# A helical minibinder for Nocardia pyridoxamine 5'-phosphate oxidase

The target is a pyridoxamine 5'-phosphate oxidase from Nocardia, possibly just one domain of it. The site is a surface made mostly of β-strands, with a short adjoining loop.

Target sequence: MWIEPNPTDTEPEPVSGESRPTGHRGSVVDLDRAEAMRLLAQAACGRVVFTRDALPAIRPVRHIVRDDRIIVLVRLISRTTDVVCARDRVVVAYEADDLDPHGRSGWAVVVTGPAHPITDPDLIARYEPMLRSGLDRAGDVVVAIEPTIVSGIALRGGY

The binder has 64 residues and two helices. Starting sequence: GHAEKVEVYEEFKEAFEEALAYFPKYYEKNKKTISKEEYDEIQLAFRAFRRALEAAYYNVFINN

Predicted structure:
């Protein structure tokens, strides 16, 4: 994959094996953080991947991006004697994409980082209406995901 | 930095892999609520996600 450039700056050669009649192709381009977060912000939905009750979970959710955080409605912990502030953080992954069905074009972004319930009533009131969708489940609360690791790819329309 | 990224990834991966390792035992105890087909589909989805995650973060953990 990427190798940090040498100070002498000899660029690596393109991967050999591009044999299609239409010239260069197979374009998987790594996205920098800013572009990955921008694409994520333009998407409306993604999937939160986490554990709950020692079981793996994937939740499709609507999201927004605000202040370099991904905001979703989700319940990250089981049992809910008090959903408000049980644990301060759960590390999750978040994925969103806009790939064509055969993966020839589009983009995908994966974020990994700590997620926290938002407990500020003013922020909850602001964000919750923006997040409501048919994907909601009982007990979902407003959660912020901090994007500690951001990775993204774009697939240029091959030819 | 790099150390923070490694720590965050390892925390996620450890919890996720433990849950995946436990899931077959959970299924055996809960066959009334989880069909074999649902179990297989969930397994495939999580395994596909794990491969995608490792591929996406390869540079964080191998080269950088």
């Amino acid at each position: 994959m990427w190798i940090e450039p040498n100070p002498t700056d000899t660029e690596p050669e393109p991967v050999s094996g591009e044999s299609r009649p239409t010239g260069h192709r197979g374009s998987v381009v790594d996205l920098d953080r800013a572009e990955a977060m921008r694409l994520l912000a333009q998407a409306a939905c993604g999937r939160v991947v986490f554990t709950r009750d020692a079981l793996p979970a994937i939740r499709p959710v609507r999201h927004i991006v605000r202040d370099d955080r991904i905001i979703v409605l989700v319940r990250l912990i089981s049992r809910t004697t008090d959903v408000v502030c049980a644990r301060d953080r759960v590390v999750v992954a978040y994925e969103a994409d806009d790939l064509d069905p055969h993966g020839r074009s589009g983009w995908a972004v994966v974020v990994t980082g700590p997620a926290h319930p938002i407990t500020d009533p003013d922020l909850i009131a602001r964000y919750e209406p923006m997040l409501r969708s048919g994907l909601d489940r009982a007990g979902d609360v407003v959660v912020a995901i901090e994007p500690t690791i951001v990775s993204g790819i774009a697939l240029r329309g091959g030819y | 930095g790099h150390a923070e990224k490694v720590e965050v990834y390892e925390e996620f991966k450890e919890a996720f892999e433990e849950a995946l390792a436990y899931f077959p035992k959970y299924y055996e105890k809960n066959k009334k609520t989880i069909s074999k087909e649902e179990y297989d589909e969930i397994q495939l989805a999580f395994r596909a996600f794990r491969r995608a995650l490792e591929a996406a973060y390869y540079n964080v953990f191998i080269n950088n």

All structures and outcomes here are computed, so experiments might show different effects on binding. Each candidate is compared with the incumbent, the best design up to that point, and substitutions always refer to the binder. The first incumbent is the starting design, which has no reliably modelled position on the target.

## Positions along the two helices

Ala19Val/Tyr57His is disfavored by the calculation. It adds a branched side chain to helix 1 and puts a smaller, more polar ring on helix 2. Neither version settles on the target, so contacts cannot explain the difference.

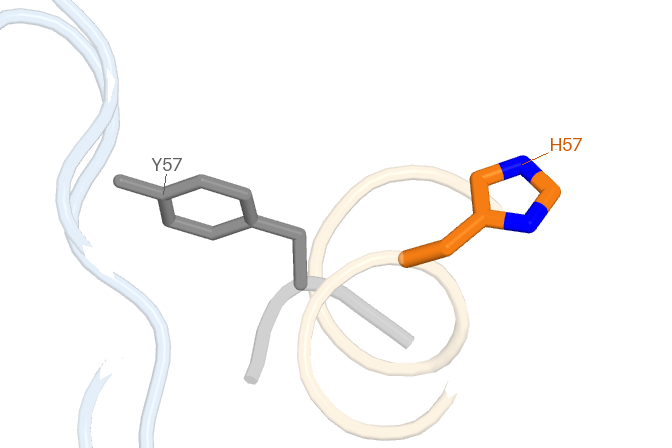
Tyr57His, with the old binder overlaid on the new pose and no target residue near enough to draw; close-ups show old side chains in gray, new ones in orange and target residues in blue. These views use one predicted model apiece and draw its polar contacts as dashes; the text goes by what most predictions agree on, which may be fewer bonds.

Predicted affinity is lower for Ala19Val/Leu53Trp. Both helices gain hydrophobic bulk, but no defined binding mode emerges. Valine is a poorer helix former than alanine, though it has not been tested alone.

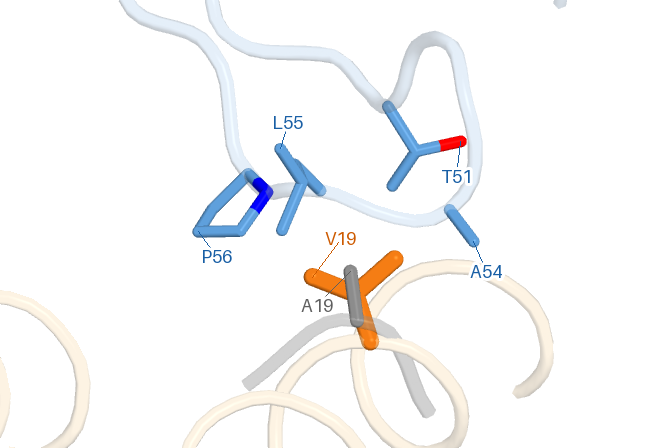
Ala19Val with target Thr51, Ala54, Leu55 and Pro56.

Phe16Ile/Ala19Gly/Leu20Phe/Asn63Val is expected to reduce affinity. Three substitutions reshape the middle of helix 1, and the fourth removes an amide from the tail. Glycine may loosen the helix, but the complex stays too uncertain to interpret.

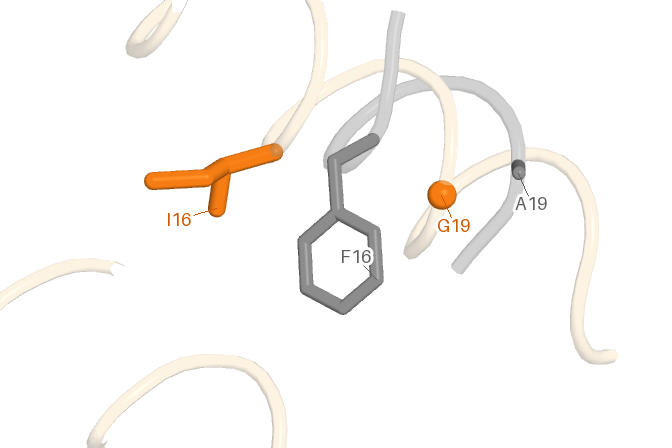
Ala19Gly and Phe16Ile, with the old binder overlaid on the new pose and no target residue in range.

The calculation disfavors Val8Thr/Tyr9Ile/Tyr57Trp/Asn59Leu. Helix 1 trades an aromatic ring for a branched chain and gains a hydroxyl, while the end of helix 2 becomes more hydrophobic. The binder's placement remains unresolved.

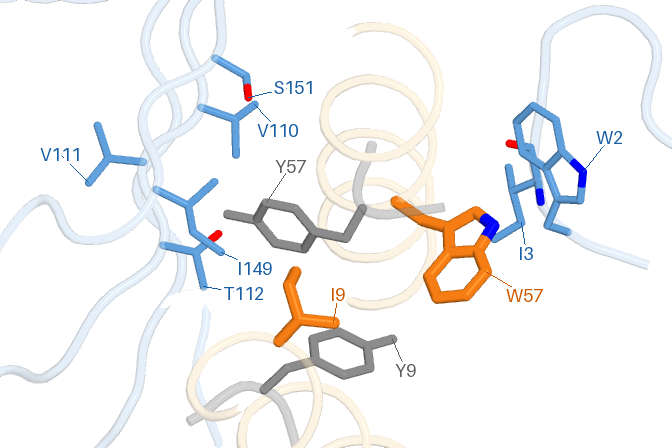
Tyr57Trp and Tyr9Ile with target residues including Trp2, Val110, Thr112 and Ile149.

With Glu4Pro/Val8Ala/Phe12Tyr/Phe23Tyr, predicted affinity is lower. Helix 1 receives a proline near its start, a smaller side chain and two ring hydroxyls. There are no dependable contacts to assess.

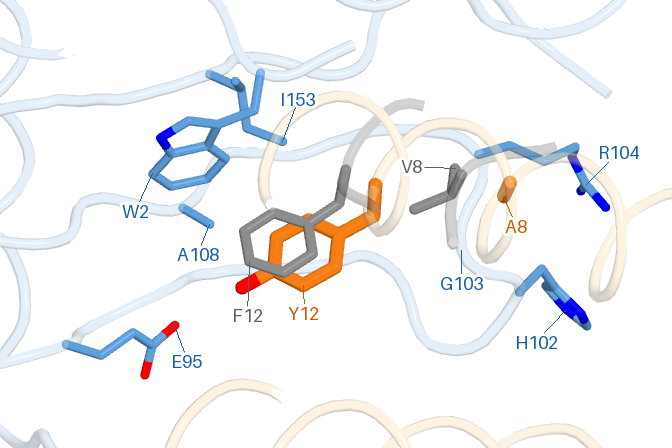
Phe12Tyr and Val8Ala, with the old binder overlaid on the new pose, near target residues including Trp2, Glu95 and His102.

Phe12Val/Leu20Tyr/Leu53Ile/Val60Lys is disfavored by the calculation. It moves aromatic bulk along helix 1 and adds a charge late in helix 2, without producing a credible docked arrangement.

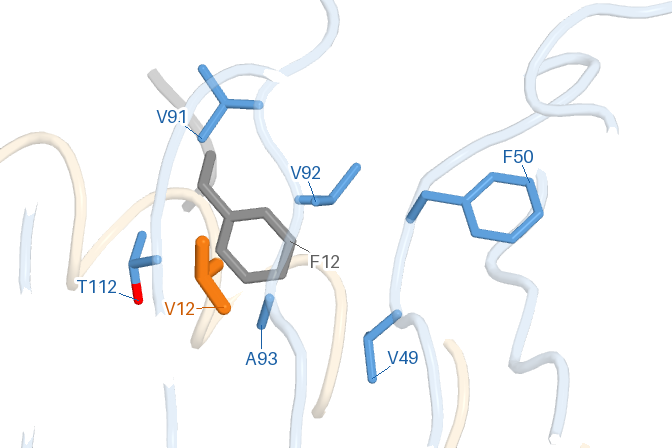
Phe12Val with target Val49, Phe50, Val91, Val92, Ala93 and Thr112.

Lys5Glu/Tyr22Phe is expected to reduce affinity. One charge is reversed and one hydroxyl removed, both on helix 1. The binder's position is still undefined, leaving the cause open.

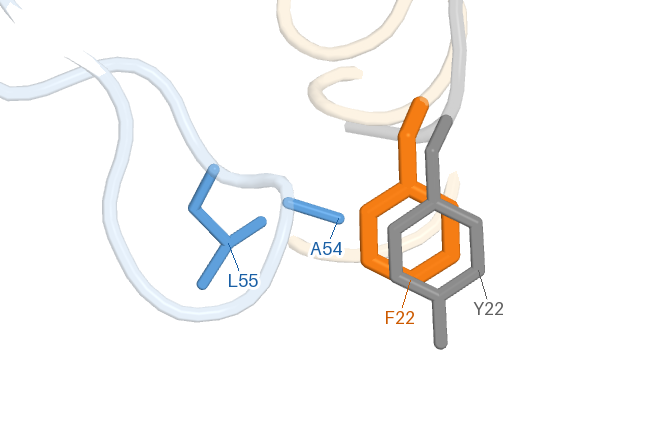
Tyr22Phe with target Ala54 and Leu55.

Val8Ala/Leu20Phe has lower predicted affinity. Shrinking one nonpolar side chain on helix 1 and enlarging another gives no trustworthy interface. None of these candidates is carried forward.

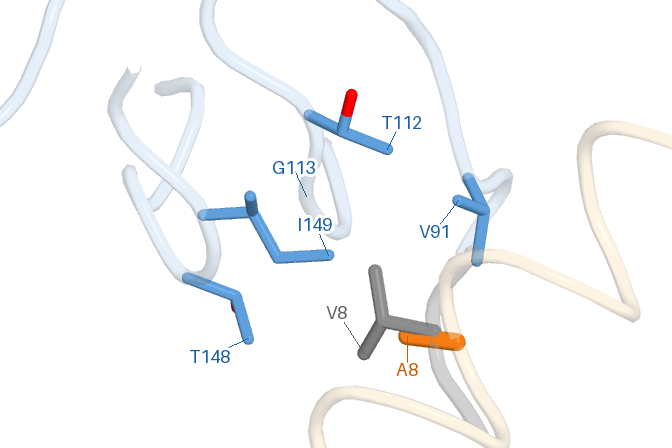
Val8Ala with target Val91, Thr112, Gly113, Thr148 and Ile149.

## Target Leu55 and the rim near the target's N terminus

Tyr26Trp/Leu44Thr is expected to enhance affinity greatly. The binder now adopts a well-defined position, with its Trp26, on helix 1, resting against target Leu55. The broad indole ring plausibly covers that leucine well. Binder Thr44 makes no persistent target contact, but replacing a leucine could affect how the helices sit or remove a competing sticky patch. The two effects cannot be separated, and both substitutions pass into the new incumbent.

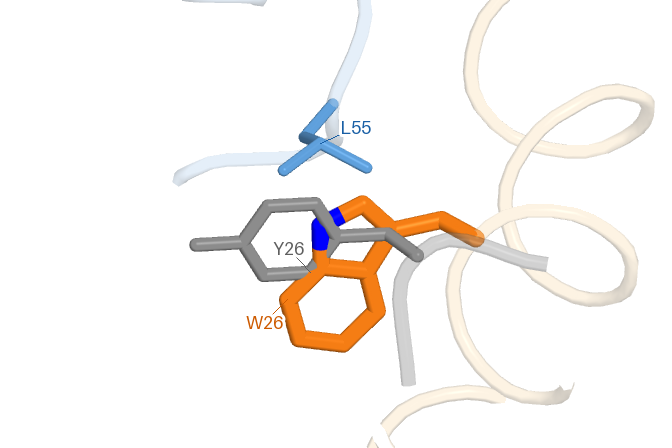
Tyr26Trp with target Leu55.

Predicted affinity is much lower for Glu4Arg/Ala52Lys. In the incumbent, binder Glu4 lies against target Thr148, and binder Ala52 against target Trp2. Long, positively charged side chains replace both, and the defined binding mode disappears. Crowding or a charge mismatch at either position could be responsible.

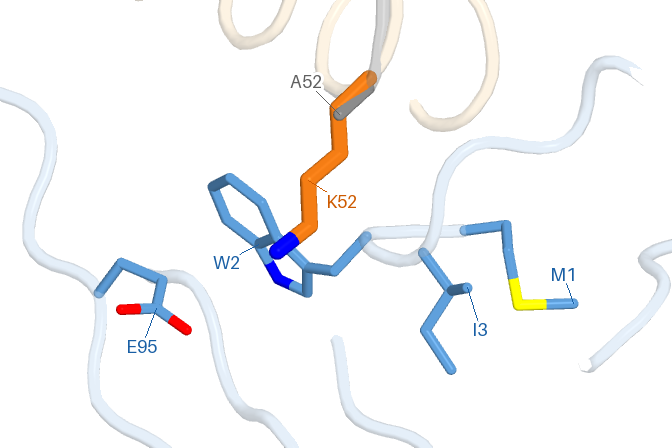
Ala52Lys, overlaid on the earlier design's pose, with target Met1, Trp2, Ile3 and Glu95.

Glu4Gln/Ala15Asn/Phe49Asn/Arg51Lys is strongly disfavored by the calculation. The binder no longer docks reliably. The likeliest cause is the loss of its Phe49, which covers target Trp2, Val49 and Ala93, a nonpolar patch that a small amide would suit poorly. The other changes may contribute: binder Glu4 touches target Thr148 and binder Ala15 grazes target Thr51, although binder Arg51 has no regular partner.

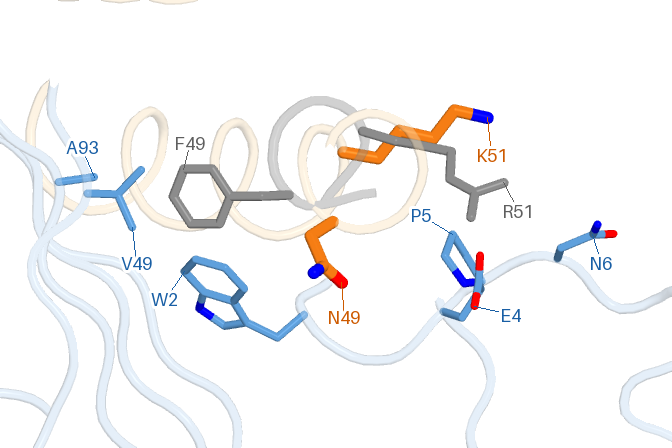
Phe49Asn and Arg51Lys, overlaid on the earlier design's pose, with target residues including Trp2, Val49 and Ala93.

For Glu7Ala/Ala15Gln/Arg50Gly/Ala52Asn, predicted affinity is much higher. The contacts do little to explain this. Binder positions 7 and 50 have no lasting target contact before or after, and Gln15 only brushes target Thr51, as the alanine did. Binder Asn52 even gives up the contact with target Trp2. Removing two charged side chains may help indirectly, but no substitution can be singled out. All four are carried forward in the new incumbent.

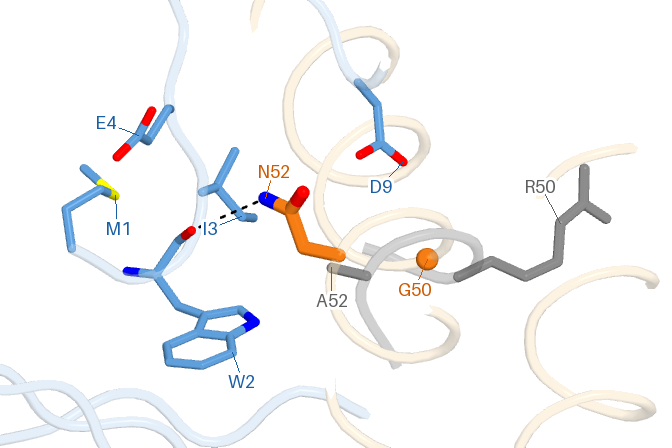
Ala52Asn and Arg50Gly with target Met1, Trp2, Ile3, Glu4 and Asp9.

## The nonpolar face of the strands

Tyr22Gln/Val60Phe is expected to reduce affinity sharply. In the incumbent, binder Tyr22 lies over target Ala54 and Leu55, while binder Val60 meets target Ile149 at the other end of the site. The candidate has no dependable placement. Glutamine may provide too little flat, nonpolar surface at one end, or phenylalanine too much bulk at the other.

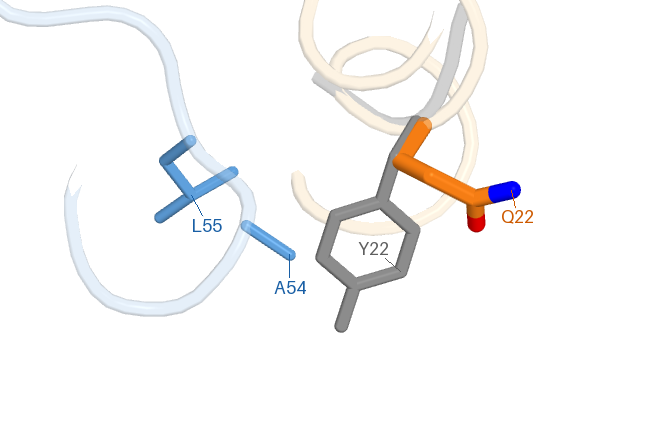
Tyr22Gln with target Ala54 and Leu55.

The calculation strongly disfavors Phe12Thr/Phe23Ile/Trp26Val/Phe46Gly. Four contacting rings go at once. Binder Phe12 spans target Val49, Val91, Val92, Ala93 and Thr112, and binder Phe46 covers target Val49, Pro56, Ala57 and Ile58. The binder's Phe23 and Trp26 meet target Pro56 and Leu55, respectively. The smaller replacements probably cannot fill this space, and the binding mode is lost, although each ring's share is unknown.

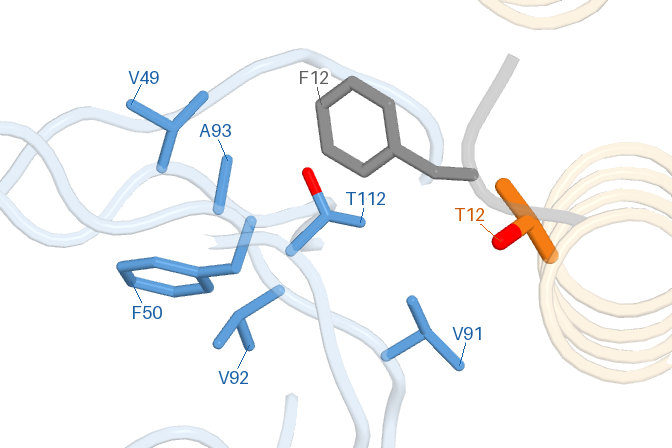
Phe12Thr with target Val49, Phe50, Val91, Val92, Ala93 and Thr112.

Phe12Leu/Ala19Glu/Phe46Leu/Phe49Ser has far lower predicted affinity. Again the complex becomes undefined. Leucine keeps binder positions 12 and 46 hydrophobic but changes their shape, while serine removes the ring that covers target Val49 and Ala93. Binder Ala19 sits against target Thr51, Leu55 and Pro56, where a glutamate would probably be cramped and lack a countercharge. With so many changes, this candidate does not establish whether leucine alone is tolerated.

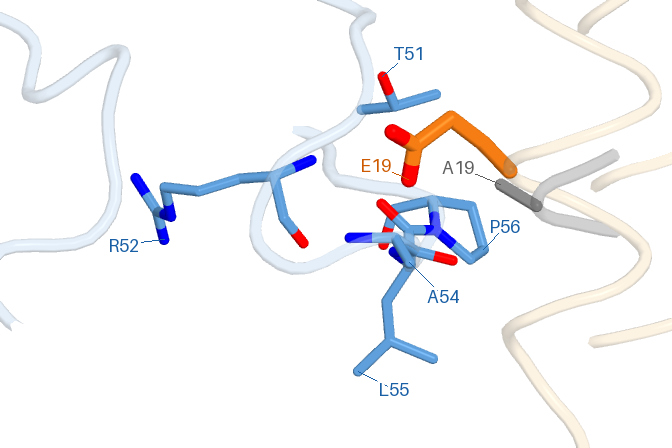
Ala19Glu, overlaid on the earlier design's pose, with target Thr51, Arg52, Ala54, Leu55 and Pro56.

## Helix 2 and the neighboring strand edges

Arg51Met/Tyr57Glu is favored by the calculation. This is despite the loss of binder Tyr57, which touches target Val110, Thr112, Ile149 and Ser151 and hydrogen-bonds to Thr112, including its backbone. Neither Glu57 nor Met51 holds a target contact, and the old Arg51 has none either.

Instead, the binder shifts. Its Val8 reaches target Ile149, its Ala45 meets target Pro56, and its Gln15 hydrogen-bonds to the backbone of target Val91. In exchange, binder Phe12 leaves target Val49, and binder Ala19 leaves target Thr51 and Leu55. Removing the bulky tyrosine may let the helices settle more favorably, though the methionine and the more negative net charge could also matter. This candidate becomes the incumbent.

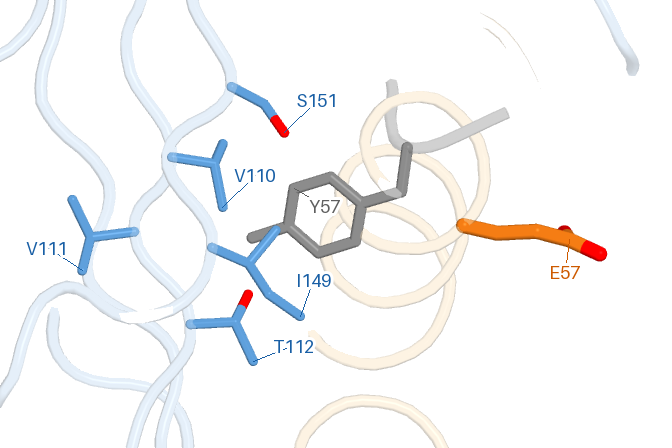
Tyr57Glu with target Val110, Val111, Thr112, Ile149 and Ser151.

Arg47Tyr/Gly50Trp/Asn52Lys/Tyr58Arg is expected to reduce affinity greatly. Binder positions 47 and 50 stay clear of the target despite their new rings. Binder Asn52, which by now sits against target Ala93 and Val110, becomes a lysine that forms salt bridges with target Glu95 and Asp97. Binder Tyr58 loses its hydrogen bond and contact with target Asp30, and the arginine only skims target Val28.

The binder also moves. Its Phe12 and Phe16 gain target Val49, and its Gln15 exchanges the bond to target Val91 for a backbone hydrogen bond with target Thr51. Binder Val8 loses target Ile149, and binder Tyr22 loses target Ala54. The salt bridges apparently do not make up for the altered fit, perhaps because charged groups are costly to draw out of water.

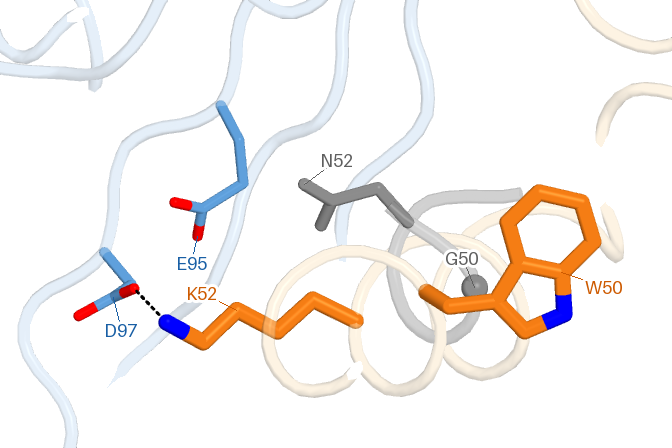
Asn52Lys and Gly50Trp, with the old binder overlaid on the new pose, near target Glu95 and Asp97.

Phe12Tyr/Tyr58Phe leaves predicted affinity essentially unchanged. Binder Tyr12 keeps the ring's contacts with target Val91, Val92, Ala93 and Thr112 and adds a hydrogen bond to the backbone of target Val49. Binder Phe58, lacking the hydroxyl, loses the hydrogen bond to target Asp30 and only just reaches it. Elsewhere, binder Gln15 gains a hydrogen bond to target Thr51, and binder Ala48 meets target Val49. The gains and losses may cancel, or all may be minor. The incumbent stays.

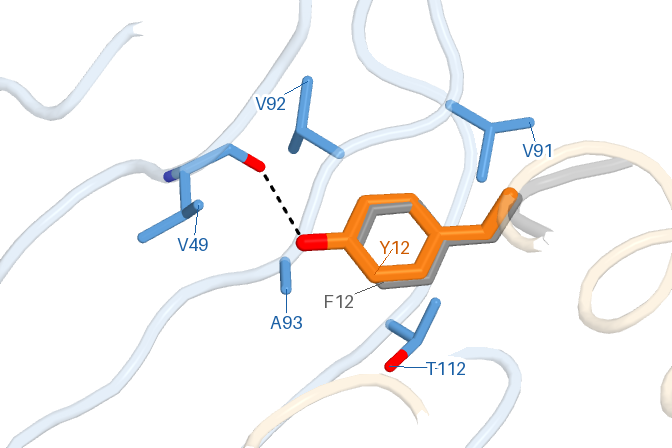
Phe12Tyr with target Val49, Val91, Val92, Ala93 and Thr112.

## The assembled interface

The best design carries Glu7Ala/Ala15Gln/Tyr26Trp/Leu44Thr/Arg50Gly/Arg51Met/Ala52Asn/Tyr57Glu. Its predicted affinity is far higher than the starting design's, and its modelled interface is well defined.

Final sequence: GHAEKVAVYEEFKEQFEEALAYFPKWYEKNKKTISKEEYDEIQTAFRAFGMNLEAAEYNVFINN

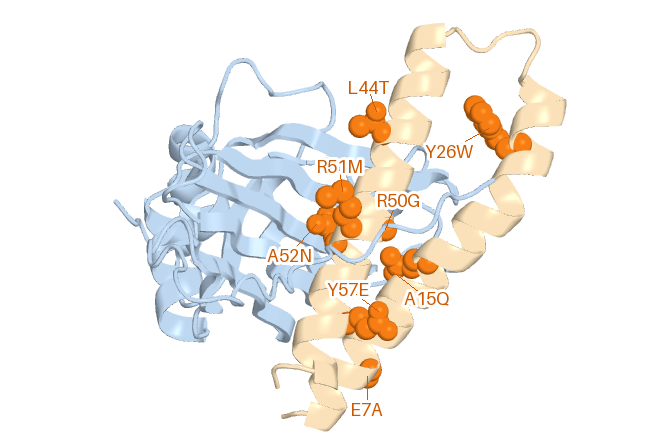
The whole final complex, with the target in pale blue, the binder in pale orange and side chains that differ from the start as orange spheres.

## What the target wants

The predictions favor aromatic rings over the target's nonpolar surface. Binder Phe12 covers target Val91, Val92, Ala93 and Thr112, and tyrosine appears acceptable there. Binder Phe49 lies on target Val49, Phe50 and Thr51, and binder Phe46 on target Pro56. The binder's Tyr22 and Trp26 share target Leu55.

Compact side chains fill in around these rings. Binder Val8, Ala56 and Val60 gather around target Ile149, and binder Ile42 and Ala45 meet target Pro56. Binder Asn52 and Ala55 sit against target Val110.

The modelled hydrogen bonds come from uncharged groups. Binder Gln15 and Asn59 reach the backbones of target Val91 and Val150, respectively, while binder Tyr58 and Asn63 bond to target Asp30. Position 57 of the binder need not touch the target at all.

The calculations disfavor combinations that strip out the contacting rings, or that put long charged or bulky side chains at binder positions 19, 52 or 60. Every candidate changes several residues, so these single-position preferences are inferences. Across them, the predictions appear to reward the fit of both helices on the strands more than any added salt bridge or hydrogen bond.